Researcher: How can a small helical binder cover exposed hydrophobic side chains while also satisfying the charges and backbone groups around them? That is the problem posed by this site on CheD, a probable bacterial chemoreceptor glutamine deamidase.

The target sequence is MPQILVKLADMTVSGNPEDLLVVYGLGSTAAVLLYDKETRVGGIAHFMLPSSTSEPRRALEYPAMYADVAIPRLVESCIGKGACRESLTARLAGGSILMGQGISRSISEGNIATARQVLEKLAIPLTAENTGGNHNRAVRMEIATGKTVVRRPDGGWEEMA

The starting minibinder is SSKLEEVKKILNEFLEEVREELKEVKDFDQRREVLIEKMLRMRQIVLEYVEEGEDLSPDEVFDLLDEFSSKLEDLVDEEDKE

Computed backbone of the complex, before any changes:
Amino acid sequence: MPQILVKLADMTVSGNPEDLLVVYGLGSTAAVLLYDKETRVGGIAHFMLPSSTSEPRRALEYPAMYADVAIPRLVESCIGKGACRESLTARLAGGSILMGQGISRSISEGNIATARQVLEKLAIPLTAENTGGNHNRAVRMEIATGKTVVRRPDGGWEEMA
Amino acid sequence: SSKLEEVKKILNEFLEEVREELKEVKDFDQRREVLIEKMLRMRQIVLEYVEEGEDLSPDEVFDLLDEFSSKLEDLVDEEDKE
Repeated sequence: MPQILVKLADMTVSGNPEDLLVVYGLGSTAAVLLYDKETRVGGIAHFMLPSSTSEPRRALEYPAMYADVAIPRLVESCIGKGACRESLTARLAGGSILMGQGISRSISEGNIATARQVLEKLAIPLTAENTGGNHNRAVRMEIATGKTVVRRPDGGWEEMA
Repeated sequence: SSKLEEVKKILNEFLEEVREELKEVKDFDQRREVLIEKMLRMRQIVLEYVEEGEDLSPDEVFDLLDEFSSKLEDLVDEEDKE
């Protein structure tokens, strides 16, 4: 079964039950995973930065780079593929805090906080998180089932609650 | 194995170029811009090898991205404390 890689600053939506969406290298970046069990439509956005408001030009060119733009667009894209808005749920992964202070920590904390705020504002339930810590992550979602697994540094894939 | 080592060599050379660039960039916002630009570029380098060859396993791709994303973030986070 081929994996569909969701690129940094990009998003992918699918209703094809054969699809397996994957994100690698979630450090200070984060991913929101949406799934609708009723229609079996889901998607992943892999965003790098929390807020577009101070960088409107770059947000026009790279809208999926910012959590506050990527997440609403991912919702709309799922709906465009047939998802029912009231059935959508979300999972959130990434936002590692690797080593101390600085730019990457600011990005990491901002991405997670903004993702939570946007999902709450959109009234989309956040049913599981795998965030923080001092290690990178990979995340994978099966479109057929919505089953979502996270890879830890030890190489094991574990289900995300 | 030769493909993995080839990619690592390219990424290490890329990191050294970033290190040199950062010597002239002290401002927090400018260093943040370097991180954004270089993270996108580094991932594109890896993707070119994944898409063209299928020579790298998913585990190798994860390990490359884990190692080099961490190294790039560390380079950008380094600051003179004085």

Modeller: All structures and binding effects here are computed predictions, not measurements. The binder's second helix lies against the target's Leu8, Met48, Leu49 and Ile103, while its third covers target Tyr24 and forms hydrogen bonds with Ser28, Ser104 and Asn136. Each mutant is compared with the reference, the best design so far.

Researcher: What does Leu47Asp do in the binder's second helix?

Modeller: Predicted binding is unchanged, so the reference stays. Leucine rests against the target's Leu5 and Lys7, whereas aspartate only grazes them. Binder Asp74 gains a contact with target Met99. The leucine's packing seems dispensable.

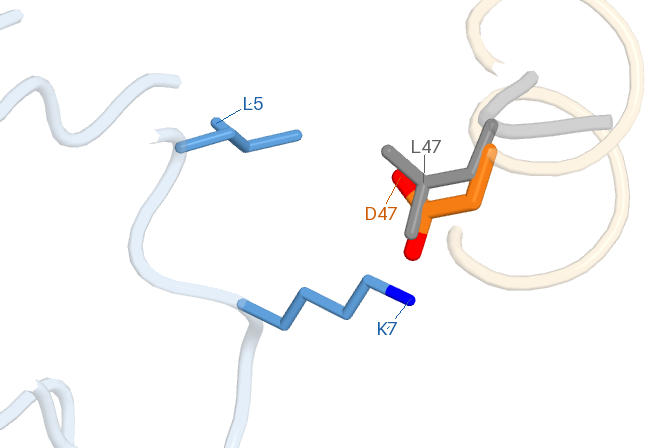
Leu47Asp beside target Leu5 and Lys7, with the old side chain gray, the new one orange and target residues blue. Only one of the repeated predictions is pictured each time, with dashes for its possible hydrogen bonds; a bond that most other predictions lack is treated as absent in the text.

Researcher: And Arg31Asp, in the same helix?

Modeller: It brings a large predicted loss and is discarded. Arginine only brushes the target's Ile103, yet the mutant has no reliable placement on the target. So faint a contact does not explain the effect.

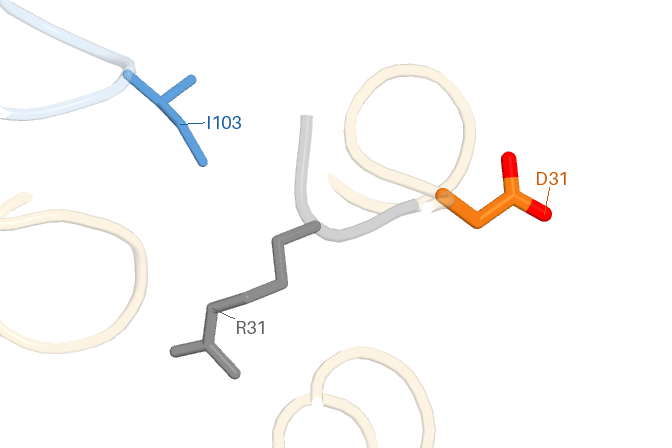
Arg31Asp overlaid on the earlier design's pose, near target Ile103.

Researcher: What about Arg31Trp?

Modeller: This mutant is predicted to bind far worse and is dropped. Tryptophan finds no lasting target contact, and binder Val76 loses its hold on target Ile103. Both replacements remove a positive charge, so arginine may matter electrostatically or support the binder's own fold.

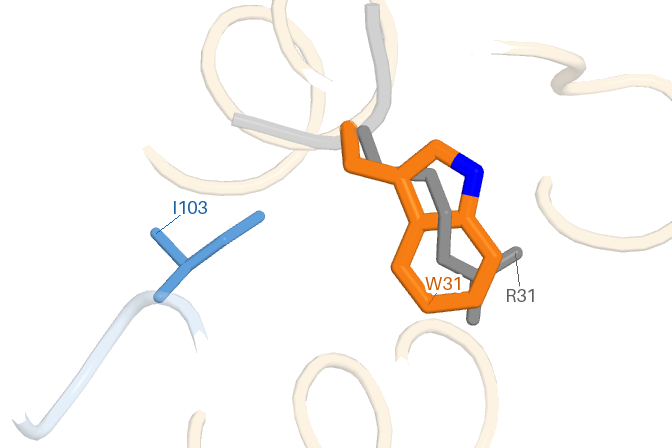
Arg31Trp near target Ile103.

Researcher: How does Leu35Glu fare?

Modeller: The modelled interface deteriorates sharply, and leucine stays. It lightly touches the target's Met48, Ile103 and Ile107, while the glutamate mutant cannot be placed with confidence. A carboxylate among these nonpolar groups would probably lose water without gaining a partner.

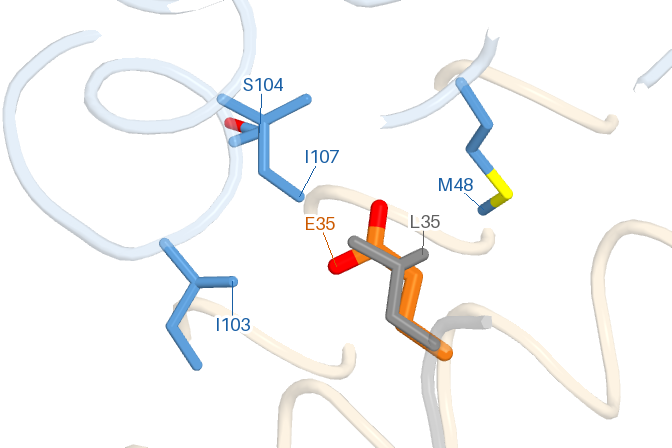
Leu35Glu overlaid on the earlier design's pose, with target Met48, Ile103, Ser104 and Ile107.

Researcher: What happens with Arg32Tyr?

Modeller: Predicted binding is greatly reduced, so the change is rejected. Arginine lies against target Leu49 and Ile103 and forms a salt bridge with Glu55, despite the like charge of target Arg58 nearby. With tyrosine, the binding arrangement becomes uncertain. A rigid ring may fit poorly where a flexible chain can adapt.

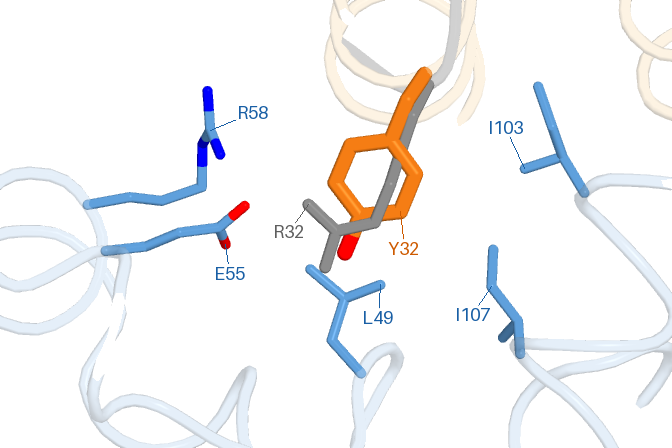
Arg32Tyr with target Leu49, Glu55, Arg58, Ile103 and Ile107.

Researcher: And Ile36Phe?

Modeller: The result is a large predicted loss, and the reference stands. Isoleucine nestles among the target's Met48, Leu49, Arg58 and Met65, but the mutant has no dependable pose. Phenylalanine is hydrophobic too, so size or shape is the likely problem.

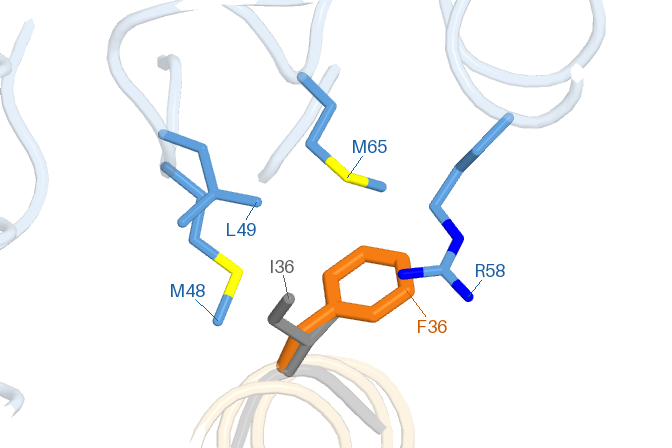
Ile36Phe among target Met48, Leu49, Arg58 and Met65.

Researcher: What does Leu35His give?

Modeller: It is predicted to bind worse, though less severely than the glutamate mutant, and is not kept. Histidine presses on target Ile103 and Ile107, which leucine only skims. Binder Leu40 gains target Met65, but binder Ser70 loses its hydrogen bond to target Asn136. Closer contact may not repay putting a polar group in nonpolar surroundings.

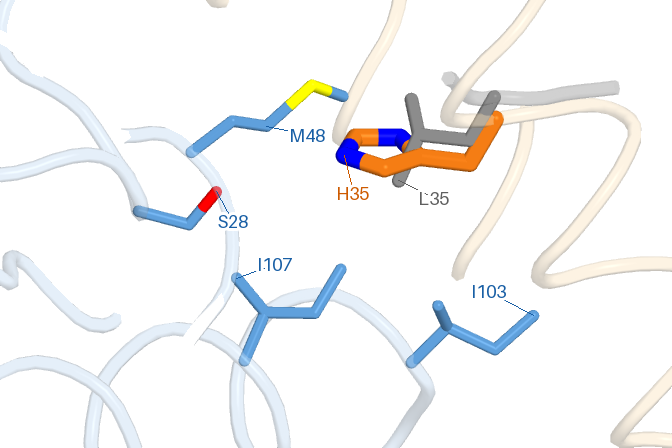
Leu35His with target Ser28, Met48, Ile103 and Ile107.

Researcher: What about Arg43His, further along that helix?

Modeller: The modelled interface improves, and this mutant becomes the reference. Histidine keeps arginine's packing against target Leu8 and Gly25 but gives up its hydrogen bonds to the backbone of Tyr24 and Gly25. Binder Val50 replaces Leu47 against target Leu5, and binder Leu65 reaches target Gly25. A compact, largely neutral ring may cost less to bury than arginine, outweighing the lost bonds.

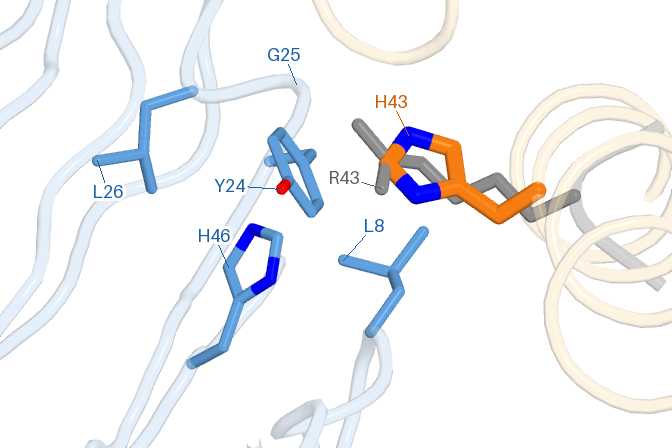
Arg43His with target Leu8, Tyr24, Gly25, Leu26 and His46.

Researcher: How does Lys81Asn compare with that reference?

Modeller: Predicted binding is unchanged, and lysine stays. Neither side chain makes persistent contact with the target from this loop at the binder's end.

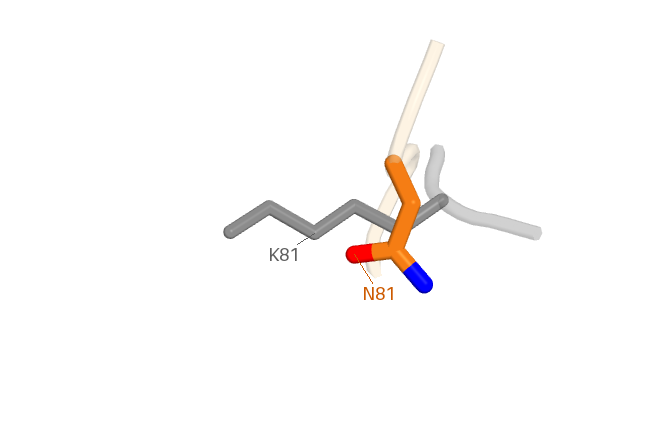
Lys81Asn, with no target residue close enough to show.

Researcher: And Asp63Pro, in the third helix?

Modeller: It gives a predicted gain and joins His43 in the new reference. Aspartate forms a salt bridge with target Arg151, whereas proline sits against both Tyr24 and Arg151. Binder Asp59 leaves target Arg151 for a salt bridge with Arg140 and a hydrogen bond to Gln3. Binder Leu47 takes target Leu5 back from Val50, and binder His43 loses target Gly25.

Proline often disrupts helices, but near the start of this one it may be easier to accommodate. The benefit could come from its ring meeting the tyrosine, from the rearranged polar contacts, or both.

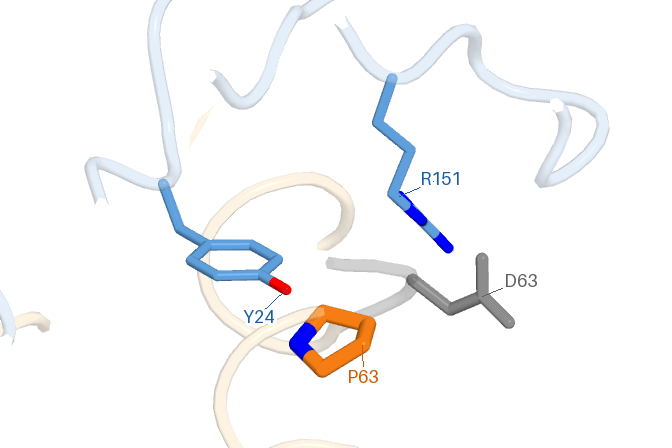
Asp63Pro with target Tyr24 and Arg151.

Researcher: What does Lys81Asn do in this background?

Modeller: Predicted binding stays level, and the change is not adopted. The position still makes no stable target contact. Binder Pro63 loses its contact with target Arg151, at no apparent cost.

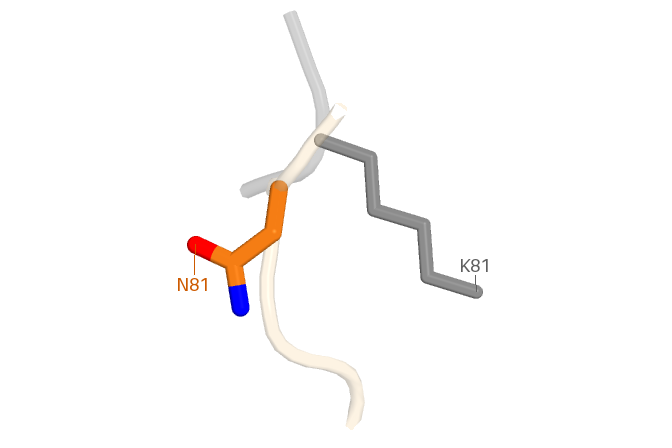
Lys81Asn in the Pro63 background, with no target residue near enough to draw.

Researcher: What about Glu33Asp, back in the second helix?

Modeller: The modelled interface is no better or worse, so glutamate remains. Both acids pair with target Arg58 while lying near the like-charged Glu55, and binder Arg31 now settles against target Ile103. Either length apparently serves.

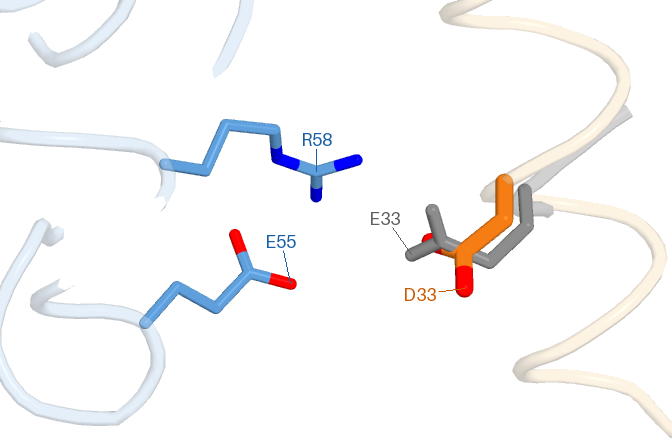
Glu33Asp with target Glu55 and Arg58.

Researcher: How does Phe28Gly fare?

Modeller: Predicted binding is about the same, and the reference holds. Phenylalanine leans on target Ile103, which glycine scarcely reaches. The ring seems to add little, perhaps because other binder residues also cover that isoleucine.

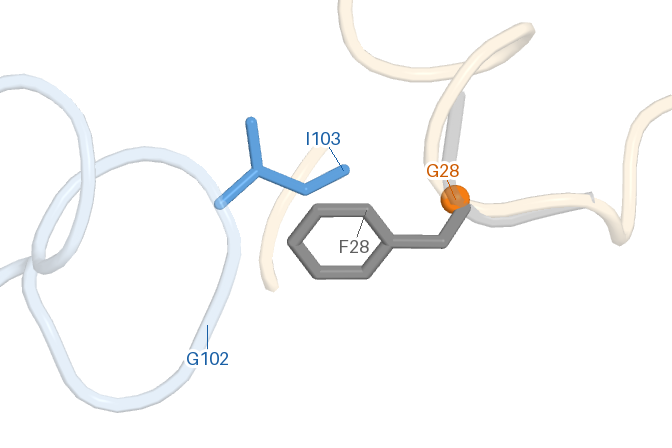
Phe28Gly beside target Gly102 and Ile103.

Researcher: And Arg32Gln?

Modeller: There is no clear predicted gain or loss, so arginine stays. Glutamine keeps the contact with target Ile103 and adds Ile107, giving up both the attraction to Glu55 and the repulsion from Arg58. Those effects may offset each other. Charge looks optional in this background, consistent with tyrosine's problem being shape.

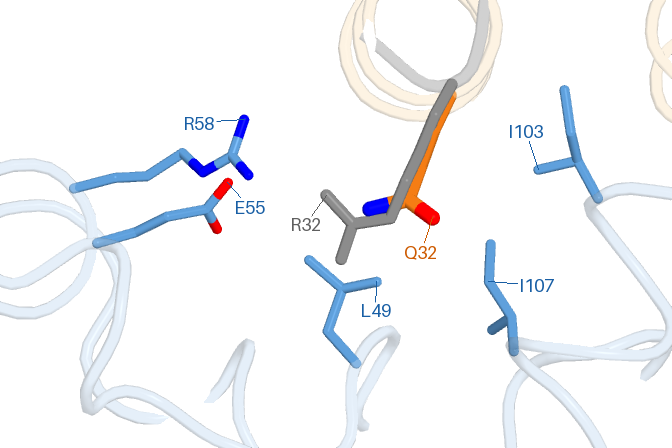
Arg32Gln with target Leu49, Glu55, Arg58, Ile103 and Ile107.

Researcher: What does Ile36Val do?

Modeller: Predicted binding is unchanged, and isoleucine is retained. Valine still meets target Met48, Leu49 and Met65 but no longer Arg58, while binder Arg32 loses its charge interactions with target Glu55 and Arg58. The position seems to tolerate a small trim far better than an aromatic ring.

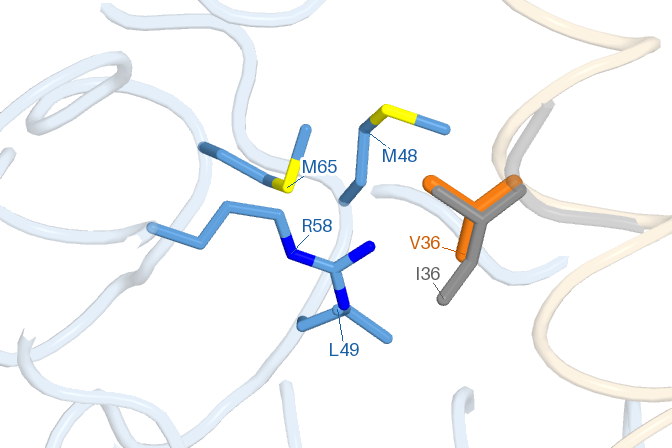
Ile36Val among target Met48, Leu49, Arg58 and Met65.

Researcher: Which design is best overall?

Modeller: The one carrying Arg43His and Asp63Pro. It is predicted to bind far better than the start, with a confidently modelled interface.

Its sequence is SSKLEEVKKILNEFLEEVREELKEVKDFDQRREVLIEKMLRMHQIVLEYVEEGEDLSPDEVFPLLDEFSSKLEDLVDEEDKE

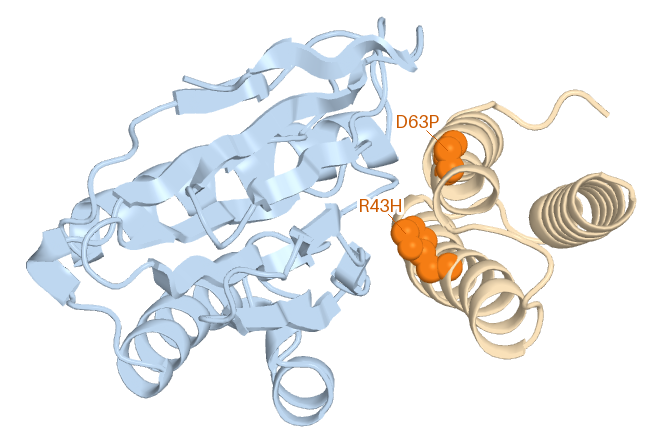
The final complex, with the target pale blue, the binder pale orange and the changed side chains as orange spheres.

Researcher: So what does this target want from a binder?

Modeller: The predictions favor aliphatic side chains at binder positions 35 and 36, by the target's Met48 patch, and histidine over arginine at 43, against target Leu8. They favor proline at 63, which joins binder Phe62 and Leu65 on target Tyr24.

Binder Met39 and Leu40 add nonpolar packing, and several acids supply polar contacts, although none of these positions is tested. Binder Asp59 pairs with target Arg140, Asp66 with Arg151, Glu73 with Ser28, and Asp77 with Ser104.

The predictions also favor keeping binder Arg31, a flexible side chain at 32 and either acid at 33, with more freedom at 28, 47 and 81. They argue against aspartate or tryptophan at 31, polar groups at 35, and aromatic rings at 32 or 36.